Substitutions in a minibinder against a Flavobacteriales STAS domain-containing protein

Target sequence, possibly one domain of the protein: MLIKNKGIKTDTFYIPPFELKIGEIVVLYLFNGQHFYDTEMYLKDIFIGNIKNKNVIVNQKMTFVEHFIEPKLRQIFRPITVGEYLKKKANLKSPYASKIYEIEWINEKTKINTLPGTPRRLLSLYTTLSKTKNIIFDLAGQDYQGAQKIYKIVKEVVNKGGSAILLDCFEDMKNDCTKYIELQYNKI

Starting binder, 65 residues: NEESPSSKLQILIIKILKKIMEEIEEIFKEIGKKTPDEKDRERLIDLYDKIEDEFEDIIEDIRNL

Co-folded model of the target and the binder:
Amino acid sequence: MLIKNKGIKTDTFYIPPFELKIGEIVVLYLFNGQHFYDTEMYLKDIFIGNIKNKNVIVNQKMTFVEHFIEPKLRQIFRPITVGEYLKKKANLKSPYASKIYEIEWINEKTKINTLPGTPRRLLSLYTTLSKTKNIIFDLAGQDYQGAQKIYKIVKEVVNKGGSAILLDCFEDMKNDCTKYIELQYNKI
Amino acid sequence: NEESPSSKLQILIIKILKKIMEEIEEIFKEIGKKTPDEKDRERLIDLYDKIEDEFEDIIEDIRNL
């Protein structure tokens, strides 16, 4: 048991109980809308261990697959390259640290600010996977093809002894996960 | 919503440190705009990166208290 949620209750919503075990992918459906991002960030902070909730036991801190935001100083004067990102953030001994280079036009000198949405998310995903197989992620900003590609990679890791939580606002993955948990809005 | 007082203090301190880093970045950006020499700009960026790394280390230490 990596994570046990006995029920997360807030003023506005409730997350029903679930457990996350090795080899499982749990989808938390948060509904699309104006509150998705705030809800996502709150739940993510619980599962990565930044905040504590009395109803959530975190035996394994998850690692969030970041939406990398380049500092403006770097954007203006010296854009960050894929090579610099990997050197700073990845475990370079992992086979995942070089997976981004399977995309033929990407090399260590490629500037991150030139990456389209899916290759940019893949860079963050592979970097995270170079350090851990226990991840929490979203598919925000991805079209259908990009979302399917990212999810397939995560499923392969999970099937090989990893674990994952997907914080989702689409229904595409409902029948392709270990557990599907819907957020419930509280009645007043 | 039932966070301990010490956890709330750690979260607040981390937010303050991140705000300070935002201000430091703005200062370095403005200095960089007034620095025409490429080698001097590279030194400025390297110094900023070192400061950022130090702040990240401090934040991680606070999370492990």

The site centred on target residues P71 to R78, where hydrophobic L73, I76 and F77 lay among positively charged K72, R74 and R78. It also included helical Y42 and K88, and loop residues K9, N50, I51, K52 and K61. All structures and binding effects here were predicted, not measured. Each trial altered the best binder so far, called the reference.

Trial 1. The substitution was R to Y at position 63, in helix 2. The starting design had no reliable placement on the target, so R63 had no assignable contacts. The change was predicted to help binding, and the variant became the reference. Y63 rested against target N50, where its flat ring may have helped settle the binder.

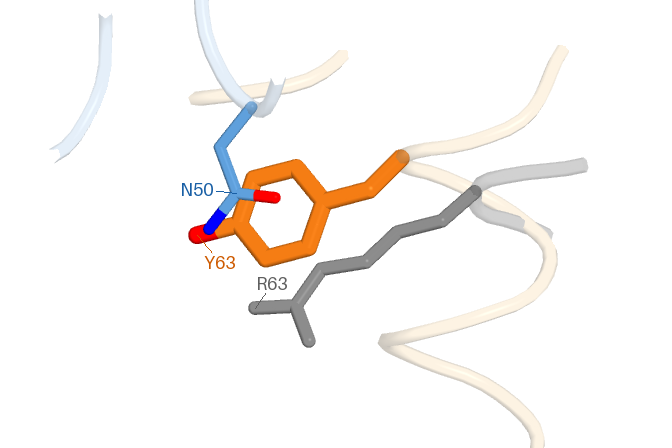
R to Y at position 63 beside target N50, with the old side chain gray, the new one orange and target residues blue. Throughout, dashed lines are the polar contacts of just the one model drawn; some don't hold up in repeat predictions, and the text doesn't count them.

Trial 2. K to R at position 29, in helix 1, replaced a lysine that lay against target I76. Predicted binding improved greatly, and R29 was carried forward. It contacted target K72, L73 and I76, while binder E25 shifted from target P71 to L73. The broad guanidinium group probably fitted well enough to outweigh its closeness to the positive charge of K72.

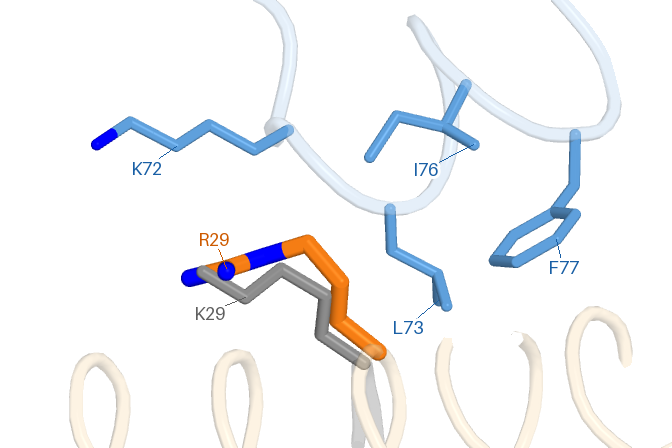
K to R at position 29, with target K72, L73, I76 and F77.

Trial 3. N to D at position 1, E to D at position 2 and R to K at position 29 came together. On the target, binder N1 had grazed D11, E2 had touched N53, and R29 had spanned K72, L73 and I76. Computed binding was judged far worse, and the reference stood. D1 hydrogen-bonded to target Y42, D2 had no lasting partner, and K29 kept only I76. Binder E25 slid back to P71, and K33 left target F77. Undoing trial 2 was the likeliest cause.

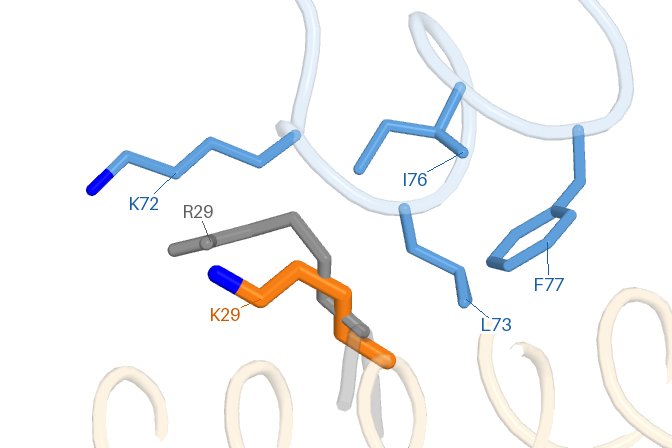
R to K at position 29, with target K72, L73, I76 and F77.

Trial 4. E to D at position 2 was tried alone, shortening the loop residue that touched target N53. Introducing it left predicted affinity about unchanged, and it was not kept. D2 only brushed target K54, suggesting that the N53 contact mattered little.

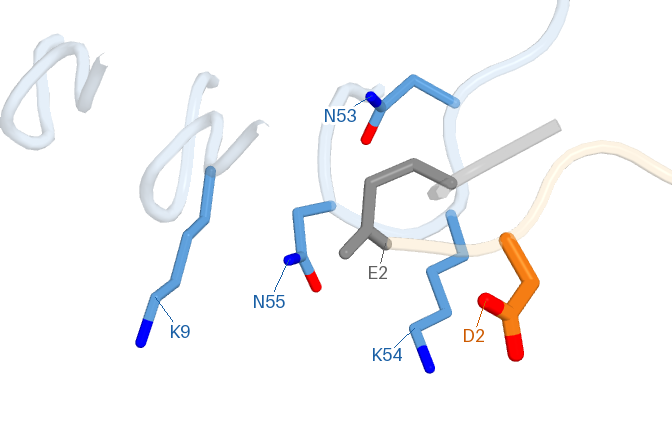
E to D at position 2, with target K9, N53, K54 and N55.

Trial 5. S to D at position 7 altered a helix 1 residue with no persistent target contact. The modelled complex seemed about as tightly bound, and S7 stayed. D7 skimmed target K52, apparently too lightly for their opposite charges to help.

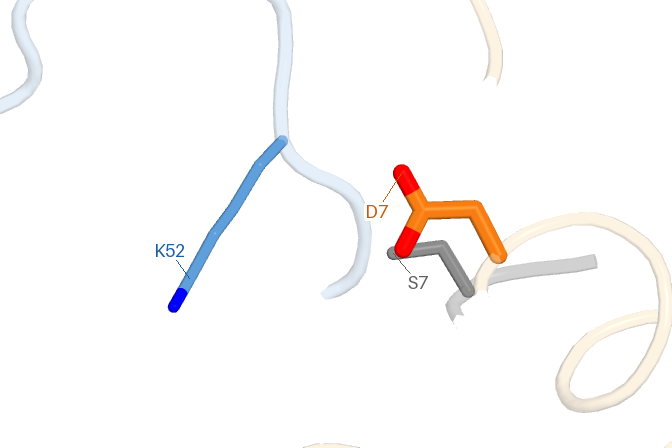
S to D at position 7, with target K52.

Trial 6. This combined N to I at position 1, R to W at position 29 and Y to W at position 48. N1 had grazed target D11, R29 had covered K72, L73 and I76, and Y48, in helix 2, had lain on P71 and L73. The set was predicted to hurt binding and was dropped. I1 found no stable partner, W29 added target F77, and W48 kept only P71. Binder L44 gained contact with L73, but E25 moved to P71, losing its packing and backbone hydrogen bond with L73, and K33 left F77. The bulky rings may have disturbed their neighbours, though no substitution was isolated.

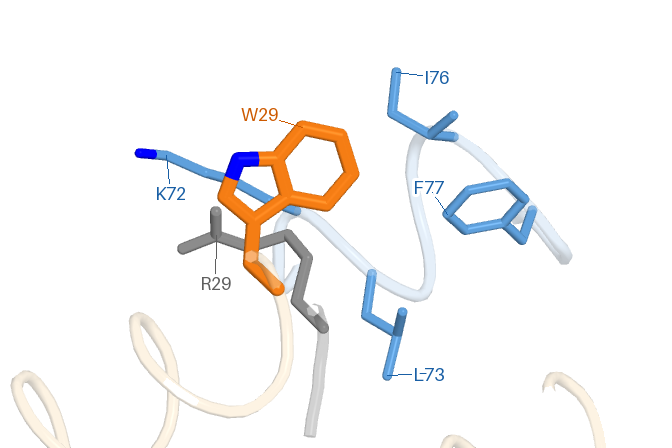
R to W at position 29, with target K72, L73, I76 and F77.

Trial 7. N to K at position 1 replaced the terminal residue that lightly touched target D11. Predicted binding held, and the reference was unchanged. K1 formed a salt bridge with D11, but an ion pair at a flexible chain end probably gained little over contact with water.

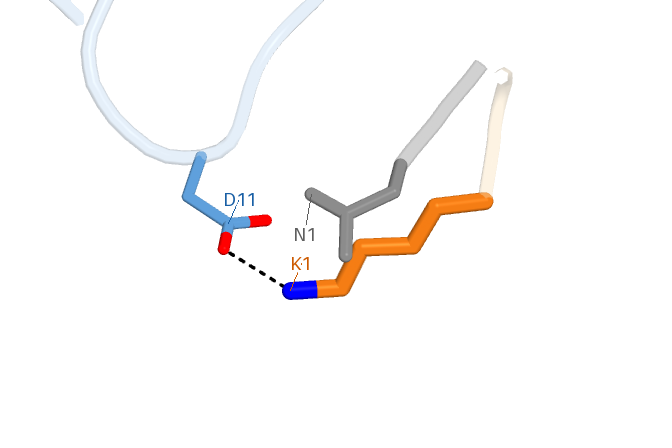
N to K at position 1, with target D11.

Trial 8. I to V at position 45 trimmed a helix 2 residue nestled against target L73, R74, F77 and R78. Computed binding was judged roughly equivalent to the reference, which kept I45. V45 lost F77 but held the rest, so the missing methyl group seemed dispensable.

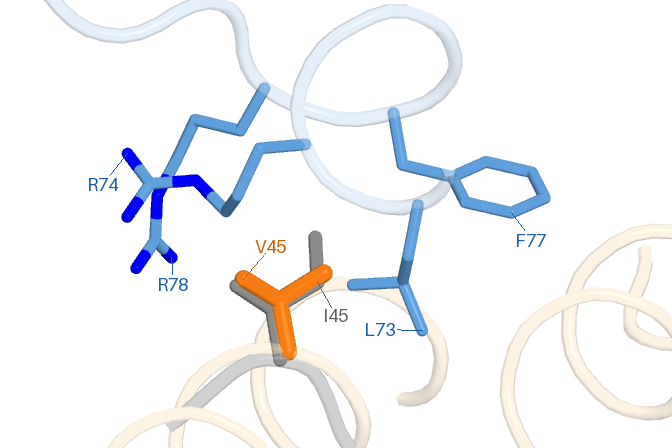
I to V at position 45, with target L73, R74, F77 and R78.

Trial 9. The substitutions were R to Y at position 29, K to L at position 33 and D to Q at position 49. R29 had touched target K72, L73 and I76, K33 had leaned on F77, and D49 had formed salt bridges with R74 and R78. Introducing them decreased predicted affinity, and none was kept. Y29 added F77 and L33 retained it, while Q49 merely brushed R74 and K88. Binder E26 paired with target K72, but E25 moved from L73 to P71, and N64 lost its hydrogen bond to target K61. Neutralising D49 and displacing E25 were both plausible costs.

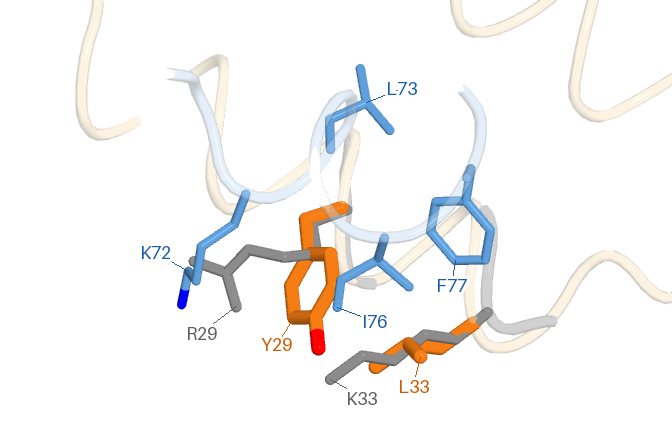
R to Y at position 29 and K to L at position 33, with target K72, L73, I76 and F77.

Trial 10. E to M at position 2 removed the charge from the residue beside target N53. The modelled complex seemed about as tightly bound, so E2 remained. M2 made only glancing contact with target Y42, again suggesting that this loop position contributed little.

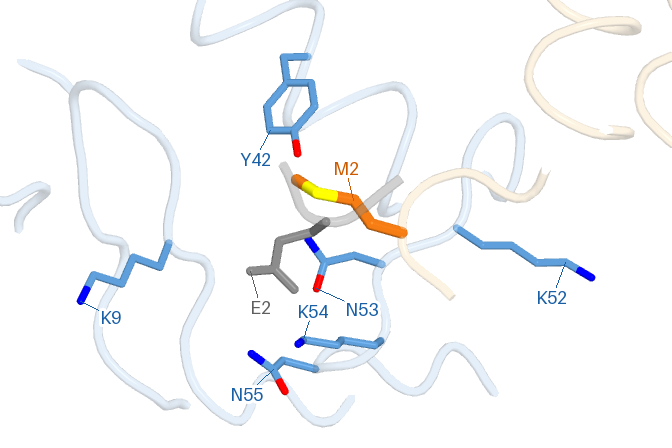
E to M at position 2, with target K9, Y42 and K52 to N55.

Trial 11. I to L at position 45 swapped in an isomer of the side chain touching target L73, R74, F77 and R78. This was predicted to hurt binding severely, and I45 was retained. L45 lost R74, and binder K33 lost F77. Since valine had been tolerated and had kept R74, this spot probably suited the branching near the backbone that isoleucine and valine share.

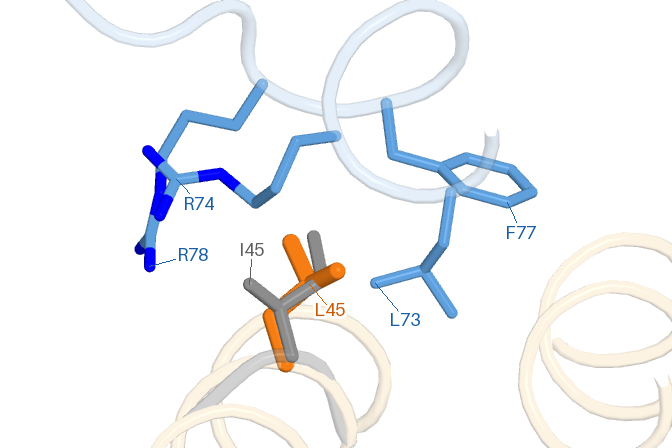
I to L at position 45, with target L73, R74, F77 and R78.

Trial 12. E to R at position 3, E to R at position 25 and E to K at position 52 were combined. E3 had no regular partner, E25 had lain against target K72 and L73 and hydrogen-bonded to their backbone, and E52 had a salt bridge with target K88. Predicted binding worsened sharply, and the reference stood. The variant could not be placed reliably, leaving its contacts unknown. Turning acids into bases opposite a positive surface probably caused repulsion, but the individual effects could not be separated.

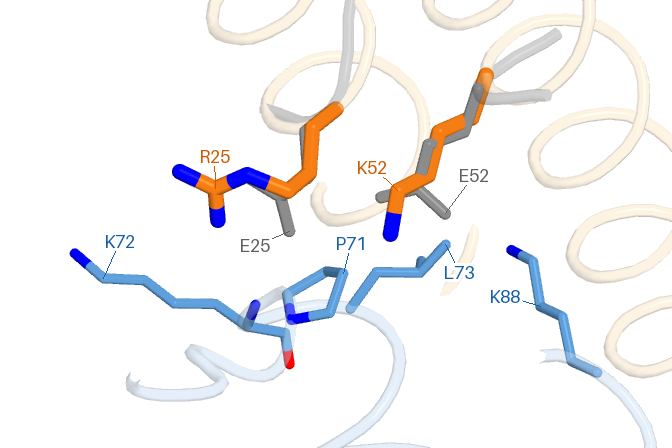
E to R at position 25 and E to K at position 52, laid onto the earlier design's pose, with target P71, K72, L73 and K88.

Trial 13. E to L at position 3, G to A at position 32 and E to D at position 42 were combined. E3 had no regular partner, G32 had grazed target F77, and E42 had both packed and formed a salt bridge with R78. Computed binding was judged better, and the variant became the reference. L3 brushed target K52, A32 sat against F77, and D42 kept the salt bridge. Binder F28 lost target L73, and N64 lost its bond to K61. Alanine may have filled a gap and steadied helix 1, though the gain could be credited only to the set.

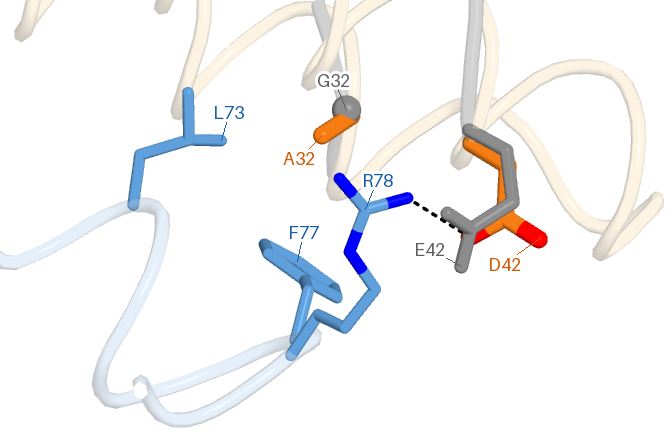
E to D at position 42 and G to A at position 32, with target L73, F77 and R78.

Trial 14. E to D at position 2 was repeated in the new reference, where E2 skimmed target K9 and Y42. It left predicted affinity essentially unchanged and was not adopted. D2 kept just a faint contact with K9, consistent with a peripheral role.

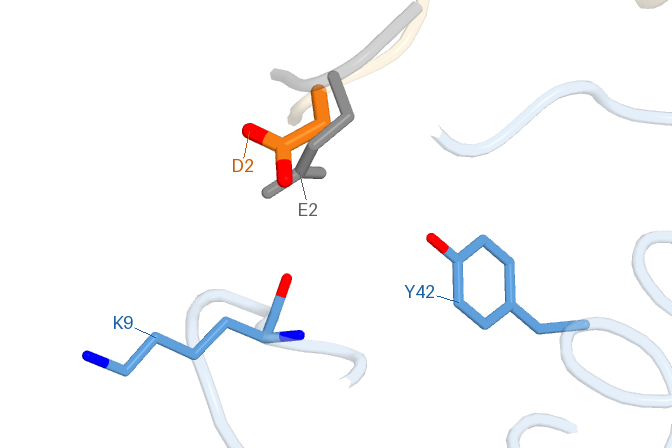
E to D at position 2, with target K9 and Y42.

Trial 15. I to V at position 14 shortened a helix 1 residue with no sustained target contact. The modelled complex seemed about as tightly bound, and I14 stayed. V14 likewise had no partner, and a new contact between binder S7 and target I51 brought no evident benefit.

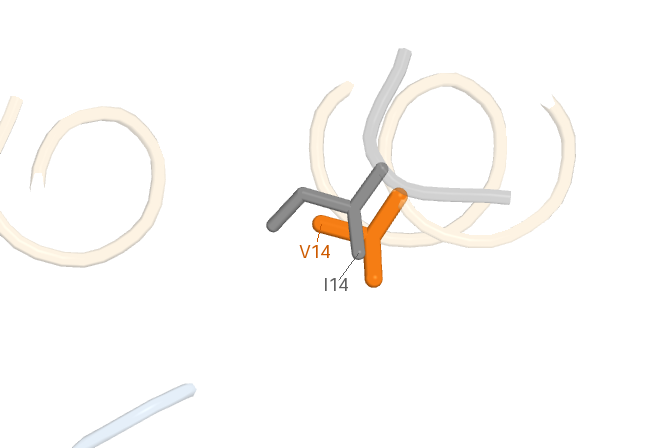
I to V at position 14, with no target residue near enough to draw.

Trial 16. This joined S to D at position 7, E to D at position 25 and K to Y at position 33. S7 had no stable contact, E25 had bonded to the backbone of target K72 and L73 while resting on L73, and K33 had touched F77. The set made little predicted difference and was not kept. D7 grazed target K52, Y33 held F77, and D25 preserved the hydrogen bonds without the packing. Binder Q10 bonded to the backbone of target N50, F28 regained L73, and R29 lost I76. The shorter acid seemed adequate, although gains and losses may have cancelled.

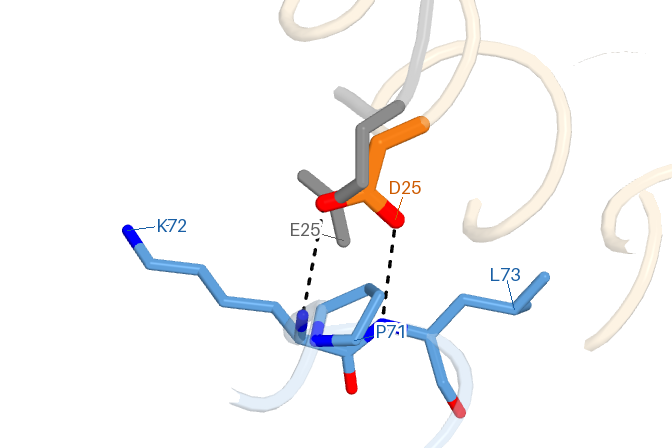
E to D at position 25, with target P71, K72 and L73.

Trial 17. K to Y at position 33 was tried alone, replacing the helix 1 lysine on target F77. Predicted binding held, and K33 remained. Y33 reached I76 as well as F77, and binder N64 regained its bond to target K61, while E25 lost its bond to the K72 backbone. The ring apparently offered no net advantage over lysine's hydrocarbon stem.

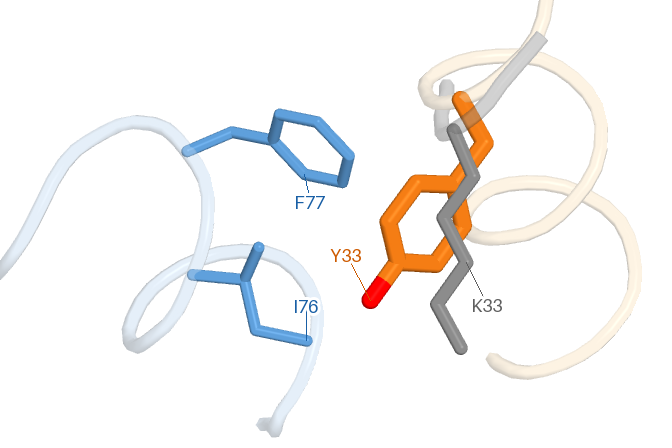
K to Y at position 33, with target I76 and F77.

Trial 18. The substitutions were E to R at position 25, K to E at position 33 and R to M at position 41. E25 had bonded to the backbone of target K72 and L73, while K33 and R41 had both touched F77. Computed binding was judged far worse, and the reference stood. No dependable bound arrangement emerged. Arginine's side chain cannot accept hydrogen bonds as a carboxylate does, and R25 also appeared in trial 12, making it a likely cause, though it was never tested alone.

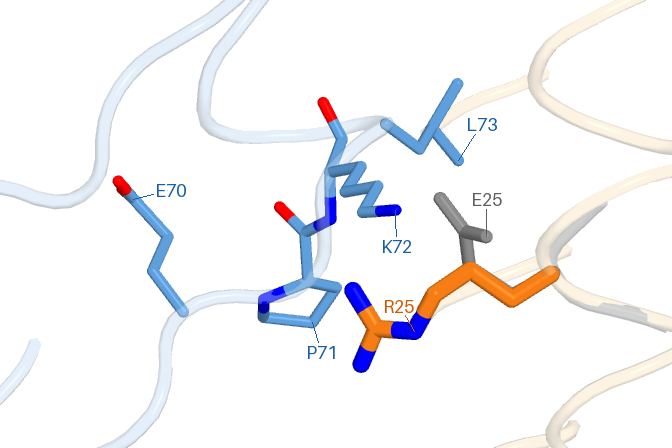
E to R at position 25, laid onto the earlier design's pose, with target E70, P71, K72 and L73.

The best design came from trial 13 and differed from the start by carrying L3, R29, A32, D42 and Y63. Its predicted binding was far better than the starting design's, and its interface was modelled with confidence.

Final sequence: NELSPSSKLQILIIKILKKIMEEIEEIFREIAKKTPDEKDRDRLIDLYDKIEDEFEDIIEDIYNL

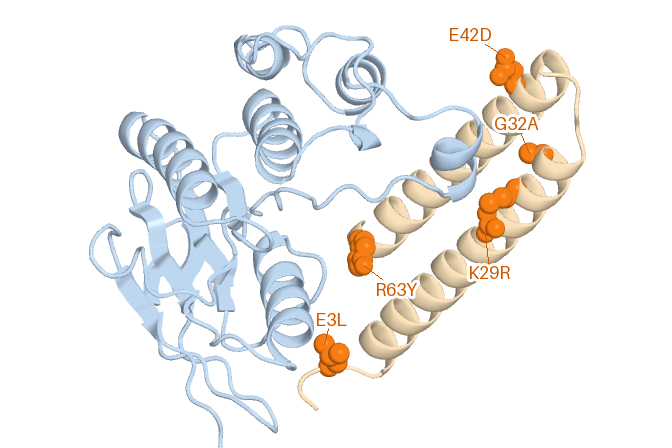
The whole final complex, with the target pale blue, the binder pale orange and side chains that differ from the start as orange spheres.

The predictions favored a binder that covered the target's hydrophobic patch and met the surrounding positive charges with acids. On helix 1, that meant an acid at position 25 for the backbone of target K72 and L73, and arginine at 29 across K72, L73 and I76. Target F77 was covered by binder A32, R41 and either lysine or tyrosine at 33.

On helix 2, they favored isoleucine or valine at 45 and tyrosine at 63 against target N50, beside the I51 contacted by helix 1 residue I11. Binder Y48 covered target P71 and L73. Among the binder's acids, D42 and D46 paired with target R78, D49 with R74 and R78, and E52 and D53 with K88.

The predictions disfavored lysine at 29 and leucine at 45. From combined substitutions only, they also cautioned against positive charge at 25 or 52, aromatic rings at 29, tryptophan at 48 and loss of the acid at 49. Single substitutions at positions 1, 2, 7 and 14 offered no predicted gain, even when one added a salt bridge.